# Substitutions in a nanobody against a Coemansia glutaredoxin-like protein

The target is a glutaredoxin-like protein from an unclassified Coemansia.

Target sequence: MVAKRGAQRLMLTMFTHNRCQLCVHAKEALEHVRQQIPFDIKEVDIRKPGNEAWFEEYKHDVPVIHVNDEFLLWHRVDVAETVAKLQKIQESGSGQQSSAGPGDTRE

Starting nanobody, numbered sequentially along the chain: QVQLQESGGGLVQAGGSLRLSCAVSGITSDIPATYWYRQAPGKQRELVAIIFRRGLTTYADSAKGRFTISRDNTKNTVYLQMDNLKPEDTAVYYCNAVDRRGEYWGQGTQVTVSS

Predicted complex (target, then binder):
Amino acid sequence: MVAKRGAQRLMLTMFTHNRCQLCVHAKEALEHVRQQIPFDIKEVDIRKPGNEAWFEEYKHDVPVIHVNDEFLLWHRVDVAETVAKLQKIQESGSGQQSSAGPGDTRE
Amino acid sequence: QVQLQESGGGLVQAGGSLRLSCAVSGITSDIPATYWYRQAPGKQRELVAIIFRRGLTTYADSAKGRFTISRDNTKNTVYLQMDNLKPEDTAVYYCNAVDRRGEYWGQGTQVTVSS
Repeated sequence: MVAKRGAQRLMLTMFTHNRCQLCVHAKEALEHVRQQIPFDIKEVDIRKPGNEAWFEEYKHDVPVIHVNDEFLLWHRVDVAETVAKLQKIQESGSGQQSSAGPGDTRE
Repeated sequence: QVQLQESGGGLVQAGGSLRLSCAVSGITSDIPATYWYRQAPGKQRELVAIIFRRGLTTYADSAKGRFTISRDNTKNTVYLQMDNLKPEDTAVYYCNAVDRRGEYWGQGTQVTVSS
């Protein structure tokens, strides 16, 4: 069976707010990423009621992107770098870049 | 550069508790999150808990209600308090951080829970 894009679903969350010009640029870059690796994405407006914990965490750092609820990147999205990170996550089955622990230094 | 070193592992009976420490040194101001992972023999490494830079915490389902991640900024140390330990918690526990320059792992600390 050939591995399909849906075999290991990538779910991104983008933390944003309405006056975030970097967020606009990040969304544009993410569309280019999506052309190379499929993912689902939702936006969280950190200033909406109910998001107070994320507001306190990220109010100075938007845009922030998580994948499968783990931190992926913030501020700016480099398309090639982001594709590489997501591919590695999809291969490992975790939401983190899964380079191995200290005893596993393979490149 | 960031360096991480875990400590506090050991042998404990089921139902017992341990506190793991992750000493964090180097330039830490731009680290978005610090993680605890664990890996049992023959299994994939799995996330246990996250503490974000400003103190928000999240937990894997297996850890909720039993484990608590915390940080002491004066000591630059992240902790994992593990209560009501079960044999299935037996693993090497790793702390991990990622910044834009790279990914940093500690050496790991063995936790063994006997029945």

All structures and binding effects here are predicted by computation, and none was measured.

## 1. F52H

The starting nanobody is the first reference. Its Phe52, in CDR2, packs against the target's helical residues Trp54 and Glu57 and the strand residue His66. With histidine here, predicted binding is much weaker, and no reliable pose emerges. The smaller, more polar ring probably covers this patch less well.

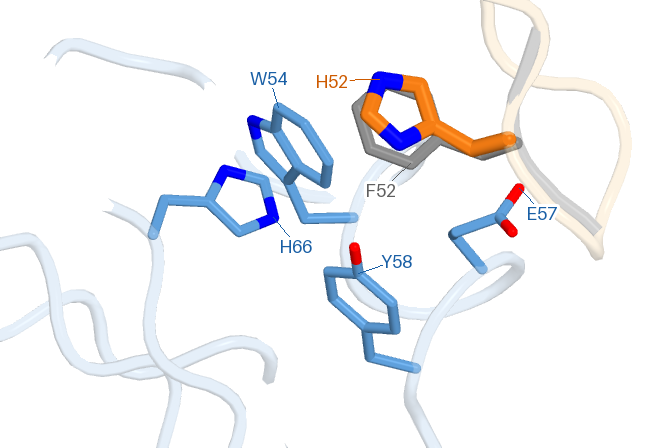
F52H is overlaid on the reference pose near target Trp54, Glu57, Tyr58 and His66, with the old side chain gray, the new one orange and target residues blue. Each close-up shows one of several predicted models, with close polar atoms joined by dashes; the text goes by what most predictions agree on, which may be fewer bonds.

## 2. R53S

Arg53 of CDR2 forms a salt bridge with the target's Asp61, lies against its Trp74 and hydrogen-bonds through the backbone to its Glu57. Serine weakens predicted binding sharply, leaving the pose uncertain. It has neither the charge nor the length of arginine, and either loss could be responsible.

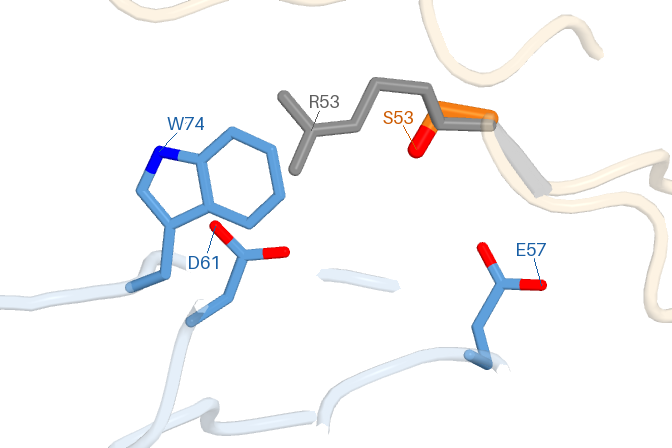
R53S is overlaid on the reference pose beside target Glu57, Asp61 and Trp74.

## 3. G55V

The backbone of Gly55, also in CDR2, hydrogen-bonds to the target's Glu57. Predicted binding is weaker with valine. The nanobody adopts a different pose, in which Val55 has no consistent contact with the target. Glycine allows backbone angles that a β-branched residue resists, so the loop may need it to keep its shape.

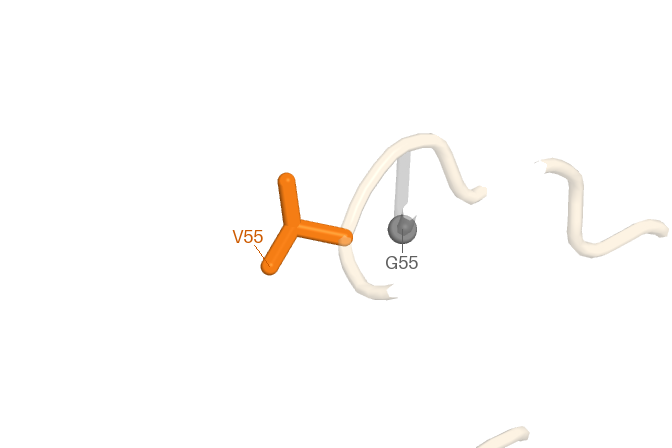
G55V is shown with the reference overlaid on the mutant's pose, with no target residue near enough to draw.

## 4. F52D

Aspartate replaces the nanobody's Phe52, whose ring rests on target Trp54, Glu57 and His66. The result is far weaker predicted binding and no dependable pose. The substitution removes the aromatic surface and would bring a negative charge near Glu57, both plausible costs.

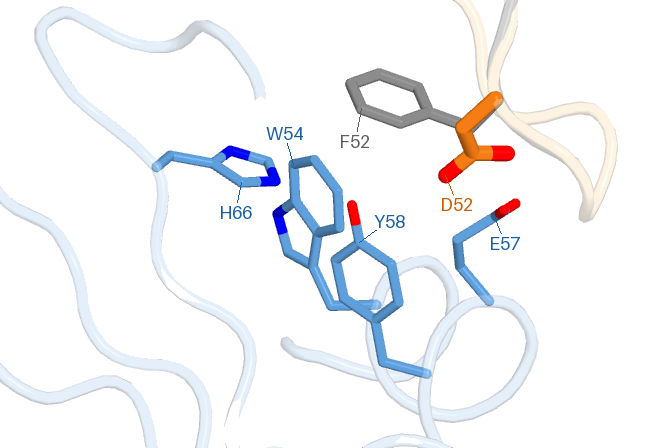
F52D is overlaid on the reference pose among target Trp54, Glu57, Tyr58 and His66.

## 5. V98K

Val98 of CDR3 only grazes the target's Gln96. With lysine, predicted binding is stronger, and this mutant becomes the reference. Lys98 forms a salt bridge with Glu70 on a target strand. The pose shifts, and the nanobody's Trp105 loses its packing on target Gly101 and Pro102. A long, positive side chain reaching an acidic partner seems to outweigh that loss.

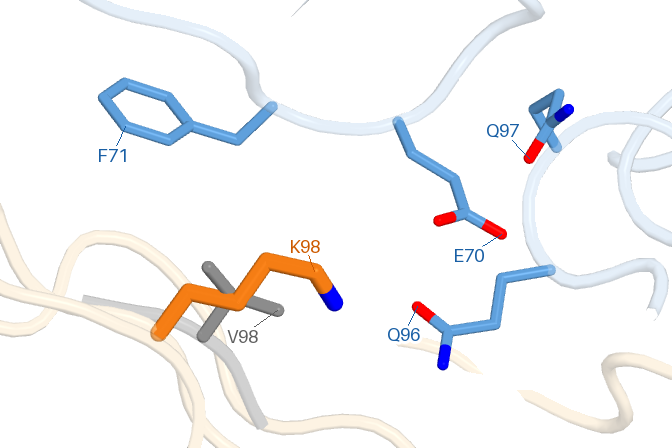
V98K is shown with target Glu70, Phe71, Gln96 and Gln97.

## 6. Y35F

Tyr35 of CDR1 packs against the target's Glu70 and hydrogen-bonds to the backbone of its Phe71. Phenylalanine, which lacks only the hydroxyl, makes predicted binding much weaker. In a shifted pose, Phe35 merely brushes Phe71. Without its polar anchor, the rigid ring may sit poorly against the strand.

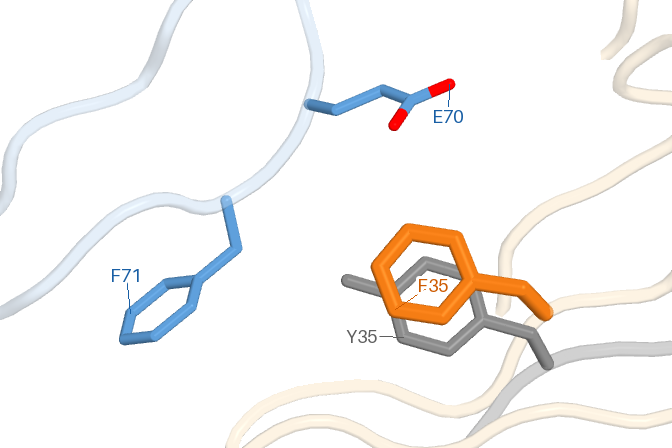
Y35F is shown beside target Glu70 and Phe71.

## 7. Y35L

Leucine replaces the same Tyr35, with its packing on target Glu70 and hydrogen bond to Phe71. Predicted binding is essentially unchanged, and the reference is retained. Leu35 still packs on Glu70, and as the pose shifts, the nanobody's Tyr37 gains packing on Glu70 and its Lys98 on Phe71. The hydrogen bond is thus dispensable in this mutant, perhaps because leucine, smaller than phenylalanine, lets its neighbours compensate.

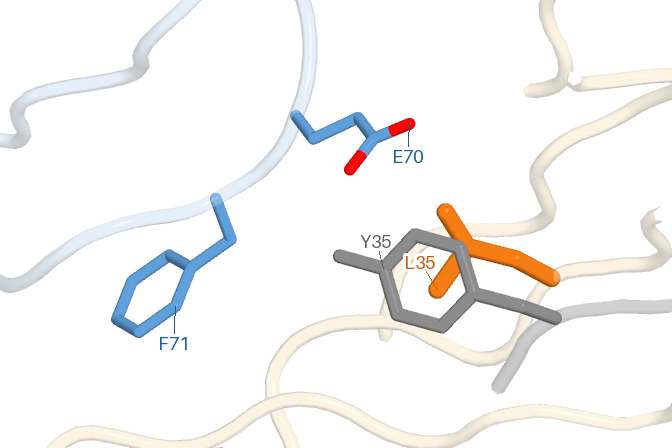
Y35L is shown beside target Glu70 and Phe71.

## 8. F52N

Asparagine takes the place of the nanobody's Phe52 against target Trp54, Glu57 and His66. Predicted binding is far weaker, with no well-defined pose. Since asparagine is neutral, charge alone is unlikely to explain the aspartate result. Both lack the broad ring.

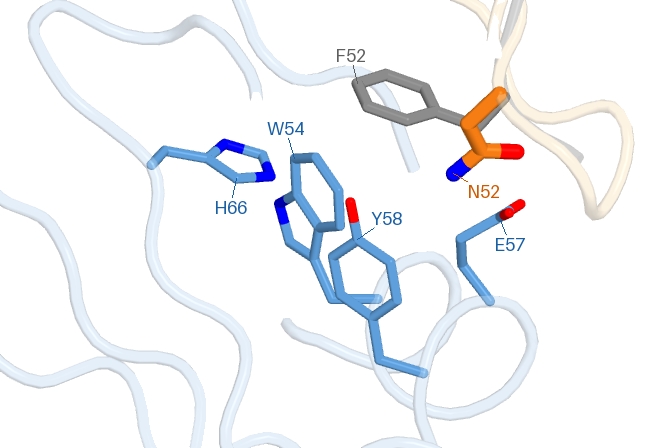
F52N is overlaid on the reference pose among target Trp54, Glu57, Tyr58 and His66.

## 9. F52D

Aspartate is now tested in the reference carrying Lys98, where Phe52 still contacts target Trp54, Glu57 and His66. Predicted binding is again much weaker, and the pose is unresolved. The salt bridge gained in CDR3 apparently cannot make up for this change in CDR2.

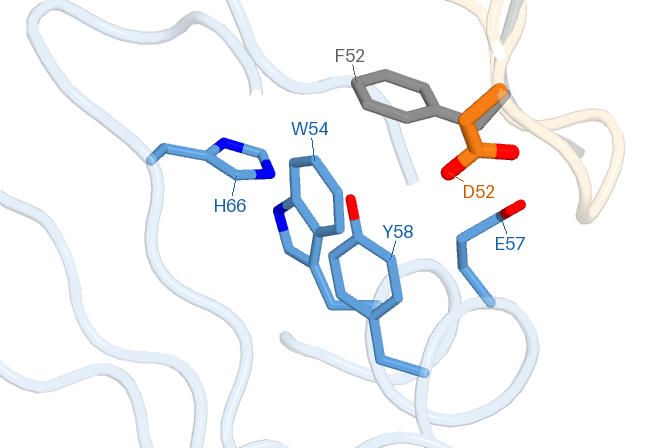
F52D is overlaid on the reference pose near target Trp54, Glu57, Tyr58 and His66.

## 10. P32A

Pro32 of CDR1 lies against Phe71 and Trp74, two aromatic strand residues of the target. Alanine strengthens predicted binding, and the reference now carries P32A/V98K. Ala32 keeps both contacts, while a shift in pose lets the nanobody's Lys98 pack on target Glu70 and Phe71. Trading the constrained proline ring for a methyl group may allow a closer fit.

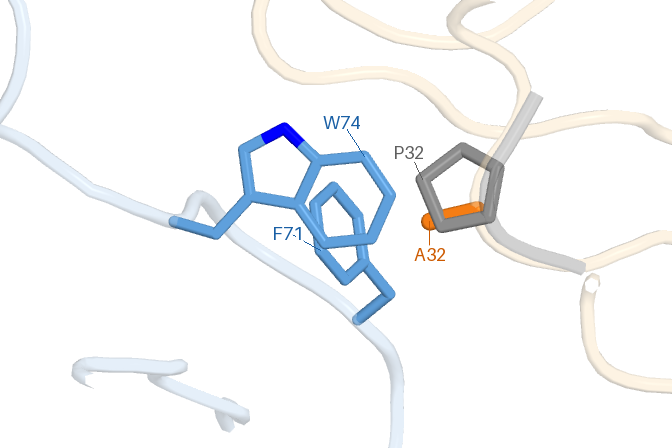
P32A is shown against target Phe71 and Trp74.

## 11. A32S

Serine adds a hydroxyl to the nanobody's Ala32, whose methyl group meets target Phe71 and Trp74. The mutant's predicted binding is much weaker. The pose shifts, but Ser32 touches the same residues, so the contacts do not explain the result. One possibility is the cost of shielding a hydroxyl from water against aromatic rings.

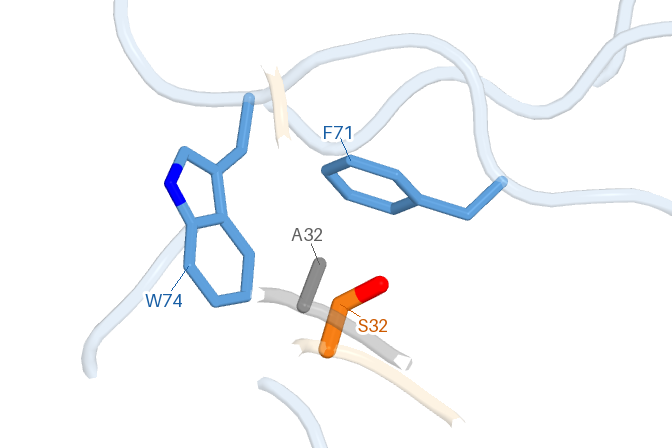
A32S is shown against target Phe71 and Trp74.

## 12. A32M

Methionine puts a long nonpolar side chain where Ala32 packs on target Phe71 and Trp74. Predicted binding weakens greatly. Met32 retains both contacts in a shifted pose, and the nanobody's Arg100 gains packing on Trp74. However, its Arg53 loses packing on Trp74 and its Lys98 on Glu70. The added bulk probably displaces these neighbours, suggesting that position 32 should be small as well as nonpolar.

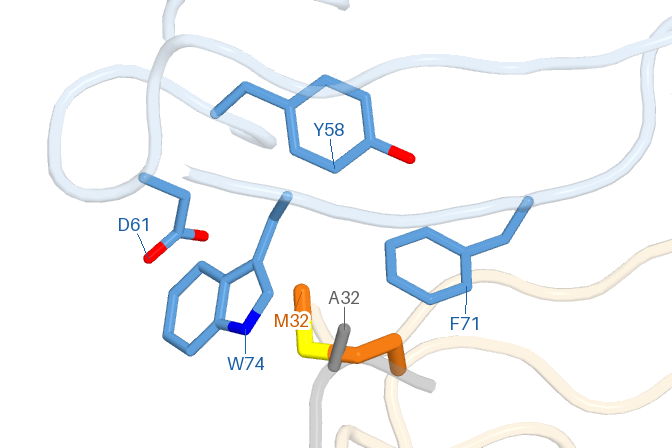
A32M is shown with target Tyr58, Asp61, Phe71 and Trp74.

## 13. F52I

Isoleucine is substituted for the nanobody's Phe52, the partner of target Trp54, Glu57 and His66. Much weaker predicted binding follows, without a trustworthy pose. Hydrophobicity alone appears insufficient, as a branched aliphatic group cannot offer the flat face of a six-membered aromatic ring.

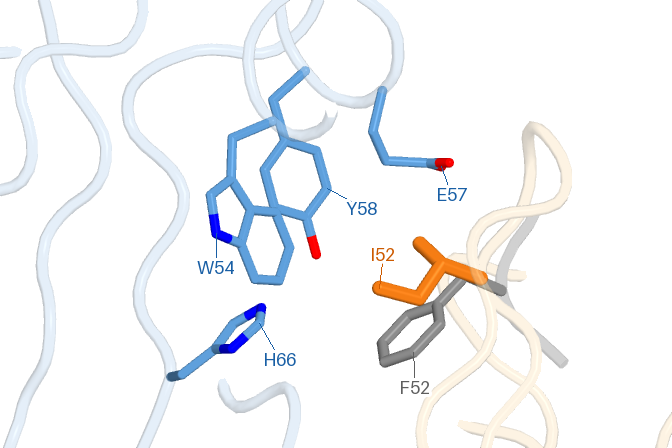
F52I is overlaid on the reference pose among target Trp54, Glu57, Tyr58 and His66.

## 14. Y35F/R54L

The nanobody's Tyr35 packs on target Glu70 and hydrogen-bonds to the Phe71 backbone. Its Arg54, in CDR2, hydrogen-bonds to the backbone of target Glu56, packs on Glu57 and bonds to Glu57 through its own backbone. Replacing both makes predicted binding far weaker, and no convincing pose is found. Y35F alone was very costly in an earlier reference, so the effect of R54L cannot be separated.

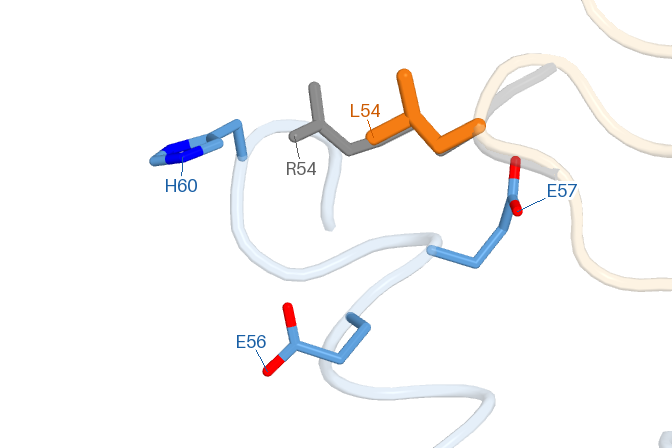
R54L is shown with target Glu56, Glu57 and His60.

## 15. L56I

Leu56 of CDR2 packs on the target's helical Ala53, Trp54 and Glu57, and its backbone hydrogen-bonds to Glu57. With its isomer isoleucine, predicted binding is much weaker. Ile56 keeps all these contacts as the pose shifts, and the nanobody's Tyr37 even gains packing on target Glu70. The contacts offer no explanation, though branching next to the backbone may strain the loop.

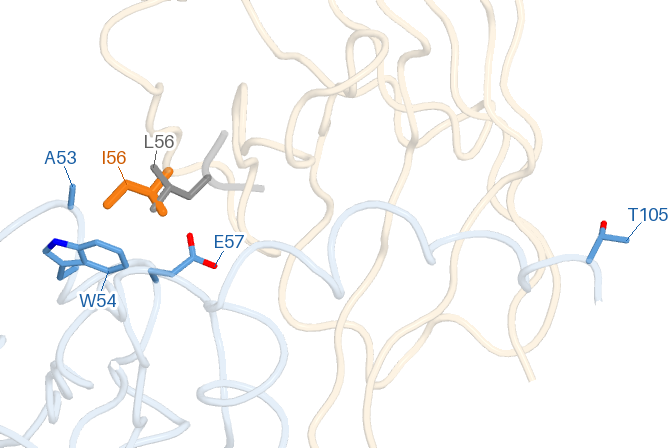
L56I is shown with target Ala53, Trp54, Glu57 and Thr105.

## 16. F52Y/R101Y

The nanobody's Phe52 packs on target Trp54, Glu57 and His66, while Arg101 of CDR3 makes only glancing contact with the target's helical Lys85. With tyrosine at both positions, predicted binding is stronger, and the pair is carried forward. Tyr52 keeps the three contacts and adds target Tyr58, whereas Tyr101 still only grazes Lys85. The pose shifts, and the nanobody's Tyr94 gains packing on target Pro102. Wider aromatic contact may help, as may removing a positive charge near Lys85, but neither substitution was tested alone.

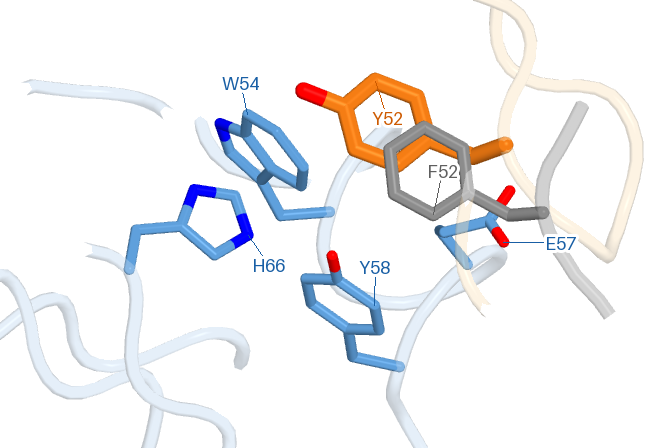
F52Y is shown among target Trp54, Glu57, Tyr58 and His66.

## What the target asks of a binder

The best design carries P32A/F52Y/V98K/R101Y. Its interface is modelled with confidence, and its predicted binding is much stronger than that of the starting nanobody.

Final sequence: QVQLQESGGGLVQAGGSLRLSCAVSGITSDIAATYWYRQAPGKQRELVAIIYRRGLTTYADSAKGRFTISRDNTKNTVYLQMDNLKPEDTAVYYCNAKDRYGEYWGQGTQVTVSS

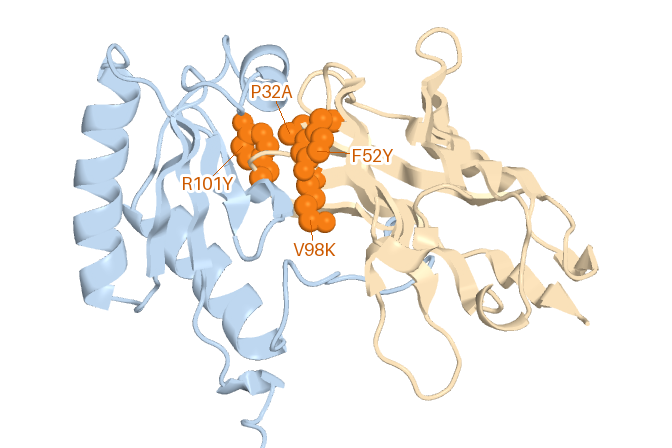
The final complex shows the target in pale blue and the nanobody in pale orange, with substituted side chains as orange spheres.

Against the target's Trp54, Glu57 and His66, the predictions favor phenylalanine or tyrosine at nanobody position 52, and disfavor histidine, aspartate, asparagine and isoleucine. The backbone of nanobody residues 53 to 56 hydrogen-bonds to Glu57, and the predictions favor keeping Arg53, Gly55 and Leu56 over serine, valine and isoleucine, respectively. Arg53 still packs on target Trp74 in the final model, although its salt bridge to Asp61 is absent.

Along the target's strand residues Glu70, Phe71 and Trp74, the predictions favor a small nonpolar alanine at nanobody position 32 and a positively charged lysine at 98 to pair with Glu70. Position 35 accepts tyrosine or leucine. The choices to avoid here are phenylalanine at 35 and a hydroxyl or a long side chain at 32.